Shaping an antibody Fv against an HNH nuclease domain protein

Our target was an HNH nuclease domain-containing protein from Prosthecobacter, or possibly one domain of it: MSSLPSSLSLRVKMRAGDRCEYCRLPAHGTQAPFEVEHIIPRKHQGNSSFENLAWSCAFCNRHKGVNISGLHPITKALVALYHPRRDSWDQHFKYEKAYIRGRTPEGLVTVQVLNMNQNTMVLLRLQLMAEGLW

The starting binder was this antibody Fv: VH: EVQLVESGGGLVQPGGSLRLSCAASGFTLNNPFLSWVRQAPGKGLEWVATIRTDEGKTYYLDSVKGRFTISRDSSKNTLYLQMNSLRAEDTAVYYCAPRAVGYFDYWGQGTLVTVSS VL: DIQMTQSPSSLSASVGDRVTITCKASQNIIAGIAWYQQKPGKAPKTLIYLIRQLDTGVPSRFSGSGSGTDFTLTISSLQPEDFATYFCLQSNKSPSTFGQGTKVEIK

Here is the predicted structure of the unmutated complex.
């Protein structure tokens, strides 16, 4: 049973343009339902305010889980994940064909933790681009 | 539970018309592409028509262009195929096949269209 | 239109055999290759999409591979329920087109 009002969930979906706010996958690109997720999870005392909610594909949501940070692949520093409400997507990420590349430590760690470039996701983005649906 | 139910098939004379329907339950027909695919008895699969749901643009197999019209009614969660000027070679089982990205997602059980004098 | 040519058109095999079916496309395919299984009197069933991704509930003995114009469905150890006709599909470019099918029969 969802603890969020359906009107709040619809507002989150509409704010996001029905795209994942992490990897930008459009909802029409997958059969798996999109979800409202807590950017700072409830486990970490995150609230259910509009400013702490994001529209997420099932893939990003599953891999993010309750994580709010990750280890930088080279320096091993603990780095915060990209925050859809406070951060600019274009500052932290770029496309390289169908790959999503981090431009900052936060972007790199987020790509890694959310597994944004797993083979299935890259192929899905390639096909969406080829069909004009990206 | 996800269901696609095609209907509207039957026996019809050459030059006749039929309207096929495909009603979905258990999910919304909001796939990027909605298609009809047919299979003549003992033959392979042949794509017939597609509607692109975000633009309403339609695509047809050359041999049915001008005779068949694909449409949908999102309020009724239903895909249609209007078939006019039917010919014997249109005899087939017609499947409703919503298309996900890169493949046909679900298939109905099909509805048989027989065009015979 | 992109033409899909399947081979073989039919084959005979025994339970436990490794079966390989190929499709050749008339143009390069980026990612939109799927494979379907069809039994007589039944609707097609999705096995593989996006070249190599198993659909939900499909046994792991099925696998897909390939790139460019050449694509392969493999059944690693044929089971009694696998006797059927198999079709490839390209959805890389409209219109979507099917291969002509490969009938797999018991030896």
């Amino acid at each position: 049973m969802s603890s969020l009002p359906s009107s709040l969930s619809l507002r989150v979906k509409m704010r996001a343009g029905d795209r994942c706010e992490y990897c930008r996958l459009p909802a029409h690109g997958t059969q798996a339902p999109f979800e409202v997720e807590h950017i700072i999870p409830r486990k970490h005392q995150g609230n259910s305010s509009f400013e702490n909610l994001a529209w997420s594909c099932a893939f990003c949501n599953r891999h993010k889980g309750v994580n709010i940070s990750g280890l930088h692949p080279i320096t091993k520093a603990l780095v915060a994940l990209y925050h859809p409400r406070r951060d600019s997507w274009d500052q932290h990420f770029k496309y390289e064909k169908a790959y999503i590349r981090g431009r900052t430590p936060e972007g790199l760690v987020t790509v890694q933790v959310l597994n944004m470039n797993q083979n299935t996701m890259v192929l899905l983005r390639l096909q969406l681009m080829a069909e004009g649906l990206w | 539970e996800v269901q696609l139910v095609e209907s509207g098939g039957g026996l019809v004379q050459p030059g006749g018309s039929l309207r096929l329907s495909c009603a979905a339950s258990g999910f919304t027909l909001n796939n990027p592409f909605l298609s009809w695919v047919r299979q003549a008895p003992g033959k392979g699969l042949e794509w017939v028509a597609t509607i692109r749901t975000d633009e309403g643009k339609t695509y047809y197999l050359d041999s049915v262009k001008g005779r068949f019209t694909i449409s949908r009614d999102s309020s009724k969660n239903t895909l249609y195929l209007q078939m006019n000027s039917l010919r014997a070679e249109d005899t087939a089982v017609y499947y409703c096949a919503p298309r996900a990205v890169g493949y046909f997602d679900y298939w109905g059980q099909g509805t048989l269209v027989t065009v015979s004098s | 239109d992109i033409q899909m040519t399947q081979s073989p058109s039919s084959l005979s095999a025994s339970v436990g055999d490794r079966v390989t079916i190929t499709c050749k496309a008339s143009q390069n395919i980026i990612a939109g290759i799927a494979w379907y299984q069809q039994k007589p009197g039944k609707a097609p069933k999705t096995l593989i999409y996006l070249i190599r991704q198993l659909d939900t509930g499909v046994p792991s003995r099925f696998s897909g591979s390939g790139s460019g114009t050449d694509f392969t469905l493999t059944i690693s150890s044929l089971q009694p329920e696998d006797f059927a006709t198999y079709f490839c599909l390209q959805s890389n470019k409209s219109p979507s087109t099917f291969g002509q099918g490969t009938k797999v029969e018991i030896k």

The site lay along a helical stretch of the target from Asn119 to Glu131, where leucines mixed with polar side chains. It also took in the loop residues Gly132 and Leu133 and a separate segment bearing His28, Gly29 and Gln31. Target residues have no prefix here, while binder residues take H: or L: for the heavy or light chain and are numbered sequentially along each. Nothing was measured in a lab: both the structures and the effects of the changes were computed.

We began with L:Ser96Tyr in CDR-L3, which scored below the starting baseline. Neither version could be placed reliably on the target, so contacts offered no explanation.

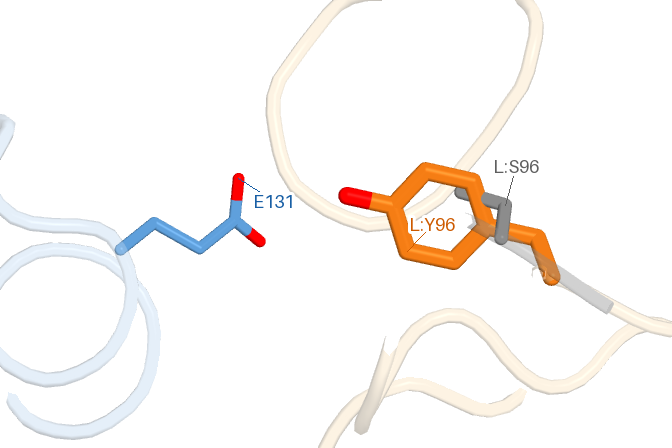
L:Ser96Tyr is shown with target Glu131, with the old side chain gray, the new one orange and the target blue. In every panel, a dashed line is a polar contact in that particular model; a bond that most other predictions lack is treated as absent in the text.

The next candidate paired H:Gly102Val in CDR-H3 with L:Ala31Val in CDR-L1 and was computed to be unfavorable. Two small residues had become branched, but with the binding mode still uncertain, neither could be singled out.

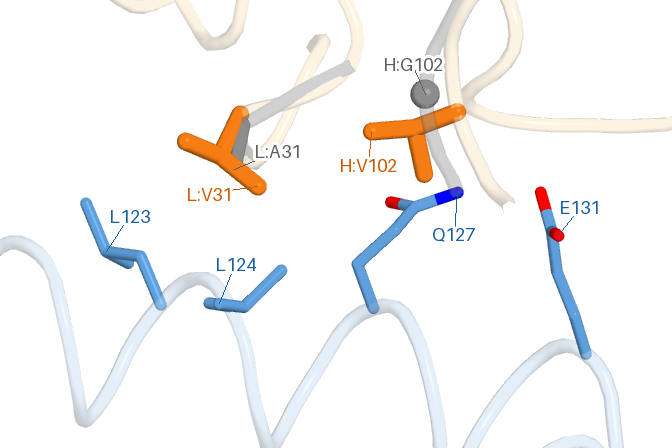
L:Ala31Val and H:Gly102Val appear with target Leu123, Leu124, Gln127 and Glu131, the old binder overlaid on the new pose.

L:Arg52Tyr, in CDR-L2, scored about level with the baseline. The new ring rested against target Leu123, a reasonable hydrophobic pairing, but it brought no clear gain and the starting design stayed.

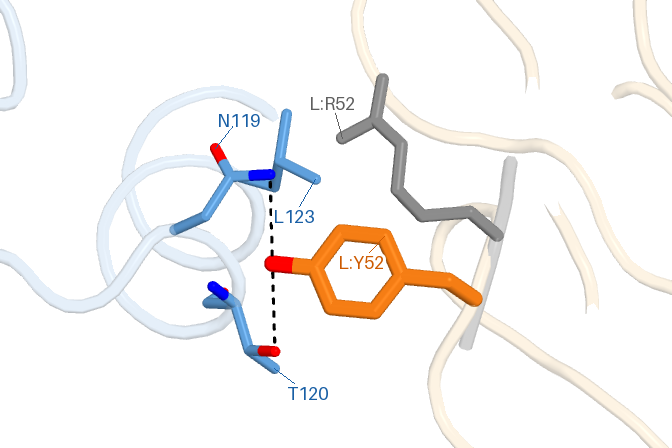
L:Arg52Tyr is drawn with target Asn119, Thr120 and Leu123.

Then came H:Arg99Lys, L:Arg52Glu and L:Ser94Thr, which together were predicted to stabilize the complex and became the baseline. The binder now had a defined position. In CDR-H3, H:Lys99 formed a salt bridge with target Glu131. At the other end of the helical stretch, L:Glu52 hydrogen-bonded to Asn119 and lay against Leu123, as glutamate can with its polar tip and nonpolar stem. L:Thr94, in CDR-L3, made no lasting contact. Holding both ends of the stretch may have settled the binder, though no change was tested alone.

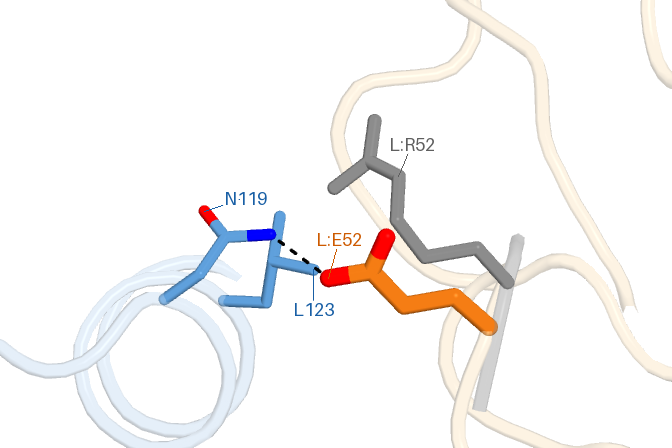
L:Arg52Glu is shown with target Asn119 and Leu123.

The combination of H:Gly102Thr, L:Ala31Ser and L:Asn92Gln scored far below this baseline. Beforehand, H:Gly102 had made a backbone hydrogen bond to target Glu131, L:Ala31 had sat against Leu123, and L:Asn92 in CDR-L3 had grazed Gln127 and Ala130. Afterward, no dependable placement remained. Threonine may have crowded the loop, or serine's hydroxyl may have suited the leucine poorly.

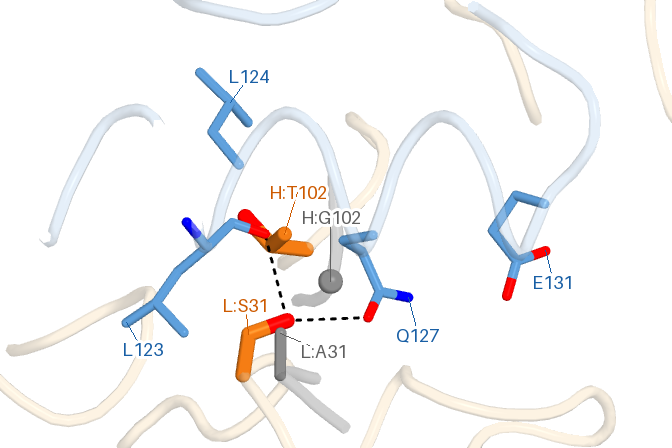
L:Ala31Ser and H:Gly102Thr appear with target Leu123, Leu124, Gln127 and Glu131.

Another candidate carried H:Gly102Asn, H:Tyr103Asn and L:Ala31Trp and was predicted to be severely damaging. It replaced the glycine bonded to target Glu131, removed a CDR-H3 ring that skimmed Gln31, and put a bulky indole where a methyl had met Leu123. The binding mode again became uncertain. Every candidate that enlarged H:Gly102 and L:Ala31 had lost ground, which suggested limited room, although the two always changed together.

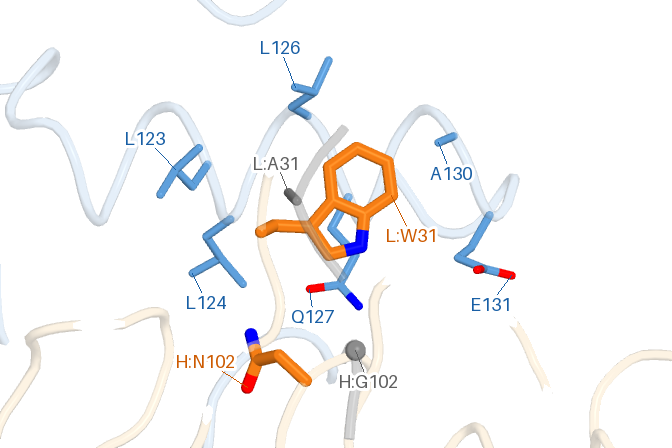
L:Ala31Trp and H:Gly102Asn are drawn with target Leu123, Leu124, Leu126, Gln127, Ala130 and Glu131.

H:Lys57Asn with L:Ser91Thr was computed to be favorable, and both were carried forward. In CDR-L3, L:Ser91 had made a backbone hydrogen bond to target Gln127. Threonine kept it and also bonded to Gln127 through its side chain, perhaps because the added methyl helped orient the hydroxyl. Neither H:Lys57 nor H:Asn57, in CDR-H2, engaged the target consistently. The threonine was therefore the likelier contributor, but the pair was never separated.

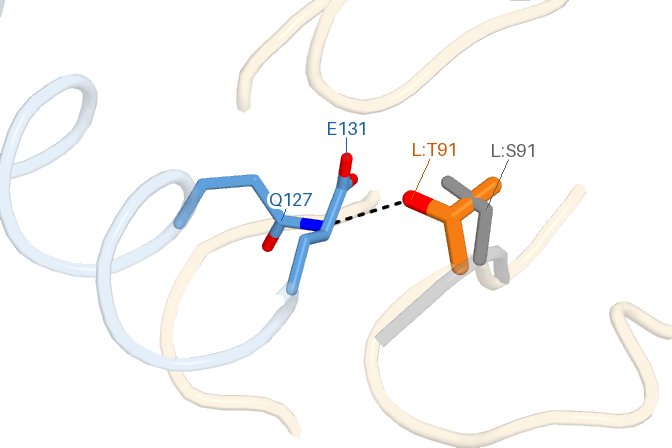
L:Ser91Thr is shown with target Gln127 and Glu131.

In CDR-H1, H:Asn31Tyr was predicted to be advantageous and joined the baseline. The asparagine had found no steady partner, whereas the longer, aromatic tyrosine packed against target Gln31. Nearby, H:Phe33 gained contact with Glu131 while H:Pro32 lost contact with His28. The benefit plausibly came from the ring's reach and the repacking of the loop.

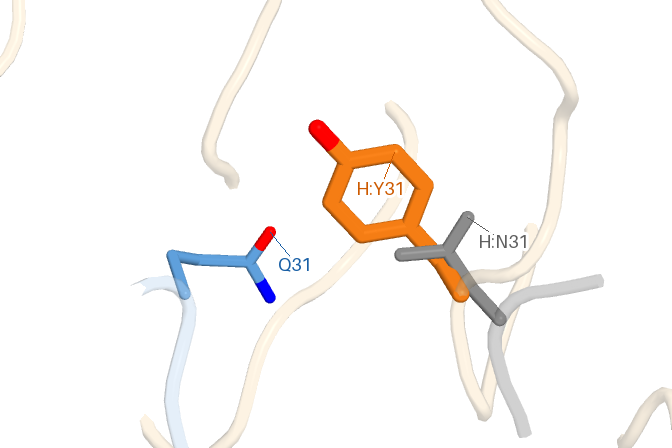
H:Asn31Tyr appears with target Gln31.

Next, H:Arg52Lys with H:Asp105Thr was predicted to destabilize the complex. H:Arg52, in CDR-H2, had hydrogen-bonded to the backbone of target Gly132, which lysine only brushed. In CDR-H3, H:Asp105 and H:Thr105 both had marginal contact with Gln31. The loss of arginine's longer reach and hydrogen-bonding guanidinium seemed the simpler explanation, though the other change could have contributed.

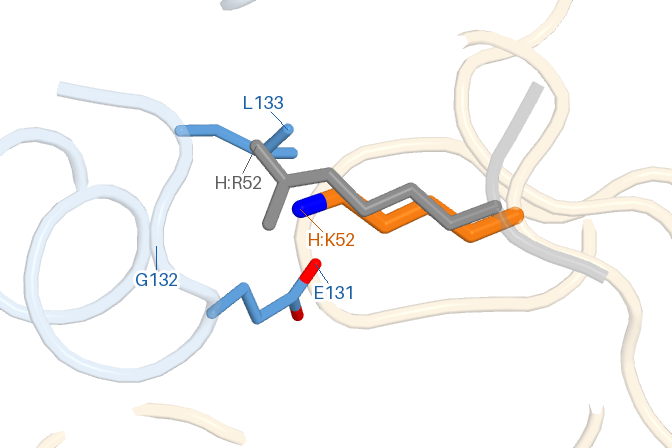
H:Arg52Lys is drawn with target Glu131, Gly132 and Leu133.

A candidate with H:Arg52His, L:Ile51Thr and L:Asn92Asp was computed to be strongly unfavorable and could no longer be positioned with confidence. Histidine, like lysine, may have fallen short of target Gly132. But the candidate also made CDR-L2 more polar where L:Ile51 had lightly touched Leu123, and put a negative charge beside Gln127 and Ala130, so the cause stayed unresolved.

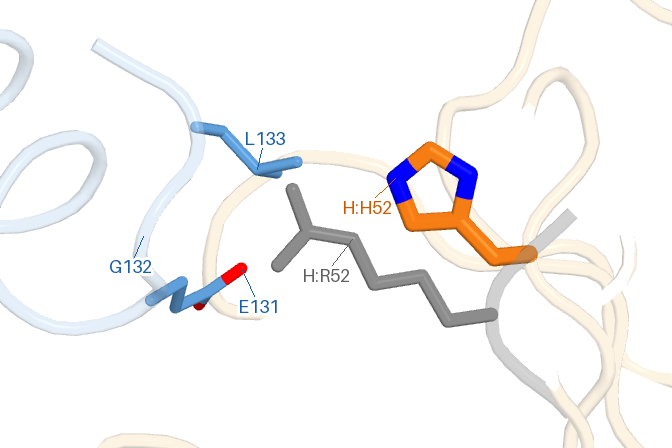
H:Arg52His is shown with target Glu131, Gly132 and Leu133.

L:Gly32Asn, alone in CDR-L1, scored far below the baseline. The glycine had made a backbone hydrogen bond to target Gln127, and with asparagine the whole arrangement became uncertain. Such a close approach probably left little space for a side chain, even one well equipped for hydrogen bonding.

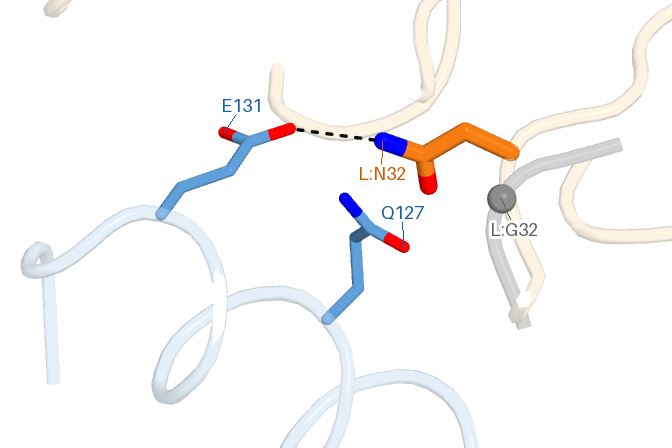
L:Gly32Asn appears with target Gln127 and Glu131.

L:Ser96Tyr then came up again, and this time it scored above the baseline and was kept. Neither serine nor tyrosine touched the target steadily, so contacts did not explain the gain. The same change had been unfavorable in the starting design, a reminder that an outcome can depend on the surrounding sequence.

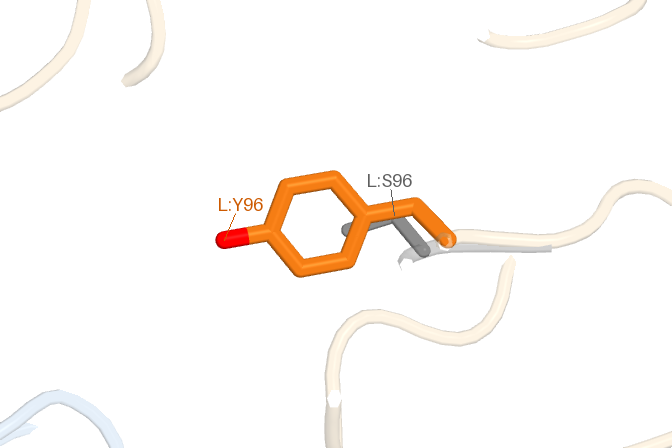
L:Ser96Tyr is shown with no target residue close enough to draw.

Back in CDR-H3, H:Lys99His was predicted to destabilize the complex greatly. Lysine had supplied the salt bridge to target Glu131, and histidine left the binder without a reliable placement. Being shorter and mostly uncharged at neutral pH, it probably could not sustain that pairing.

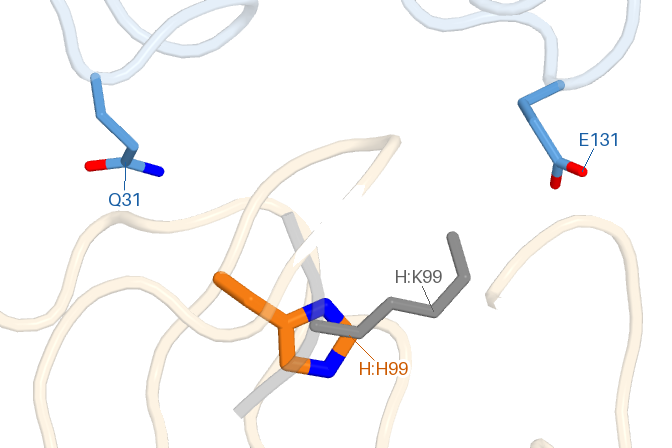
H:Lys99His is drawn with target Gln31 and Glu131.

L:Glu52Ser was predicted to be tolerated, scoring about the same as the baseline, which kept its glutamate. Serine gave up the hydrogen bond to target Asn119 and the packing against Leu123, retaining only a glancing contact with Asn119. Those interactions apparently added little in this background.

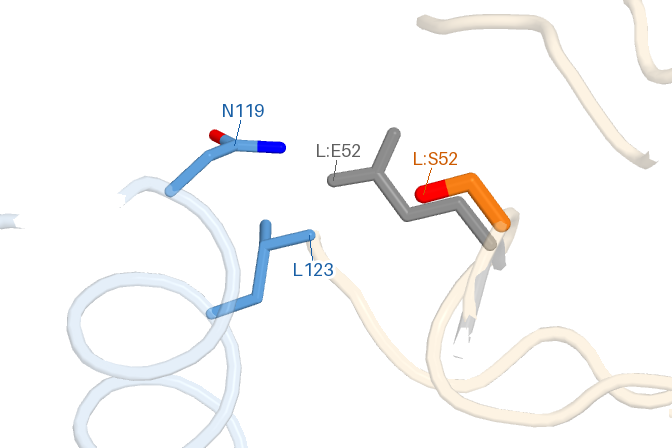
L:Glu52Ser appears with target Asn119 and Leu123.

H:Tyr103Ala was computed to be highly unfavorable. The tyrosine had only skimmed target Gln31, and alanine made no lasting contact. Elsewhere, however, L:Ile51 lost its packing against Leu123. The ring may have braced the heavy and light chain loops, supporting an interface that it hardly touched itself.

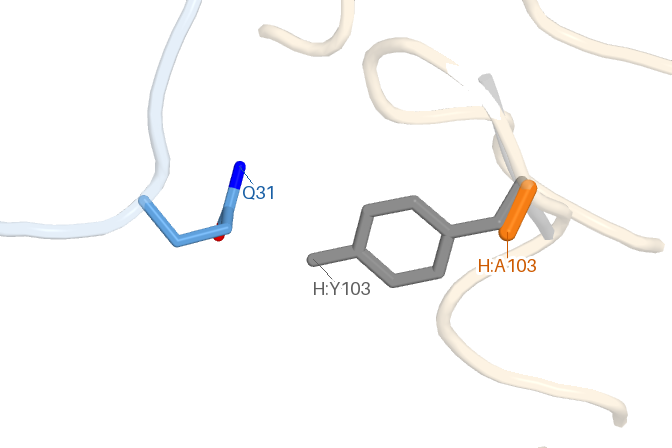
H:Tyr103Ala is shown with target Gln31.

The best design overall thus carried H:Asn31Tyr, H:Lys57Asn, H:Arg99Lys, L:Arg52Glu, L:Ser91Thr, L:Ser94Thr and L:Ser96Tyr. It scored far above the start, and its interface was predicted with moderate confidence. Its sequence was: VH: EVQLVESGGGLVQPGGSLRLSCAASGFTLNYPFLSWVRQAPGKGLEWVATIRTDEGNTYYLDSVKGRFTISRDSSKNTLYLQMNSLRAEDTAVYYCAPKAVGYFDYWGQGTLVTVSS VL: DIQMTQSPSSLSASVGDRVTITCKASQNIIAGIAWYQQKPGKAPKTLIYLIEQLDTGVPSRFSGSGSGTDFTLTISSLQPEDFATYFCLQTNKTPYTFGQGTKVEIK

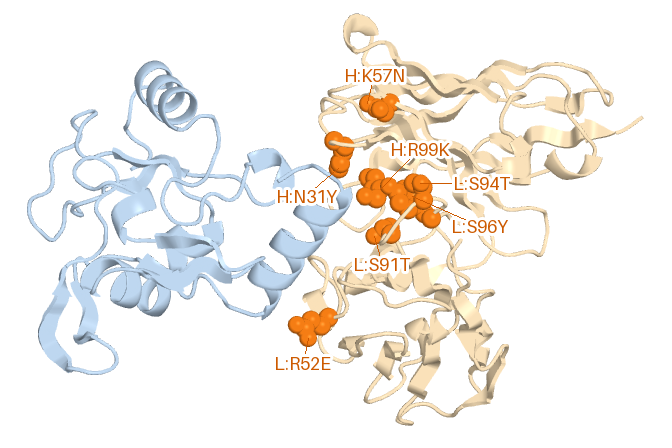
The whole final complex is shown with the target pale blue, the binder pale orange and the side chains that differ from the start as orange spheres.

So what did this target want from a binder? The predictions favored a lysine at H:99 to pair with Glu131, an arginine at H:52 to reach the backbone of Gly132, and a tyrosine at H:31 against Gln31. They favored glycine at L:32 and probably threonine at L:91 for hydrogen bonds to Gln127. Around these polar contacts lay hydrophobic packing, much of it never varied: H:Val101, L:Ile30, L:Ala31, L:Leu50 and L:Ile51 covered the helical leucines, while H:Pro32 and H:Phe33 met Leu133.

The predictions also favored tyrosine at H:103 and, in the improved background, at L:96, despite little or no direct contact, whereas L:52 allowed some variety. The things to avoid were histidine at H:99, asparagine at L:32 and removal of the H:103 ring. On the weaker evidence of combined changes, the predictions also argued against shortening H:Arg52 or enlarging H:Gly102 and L:Ala31.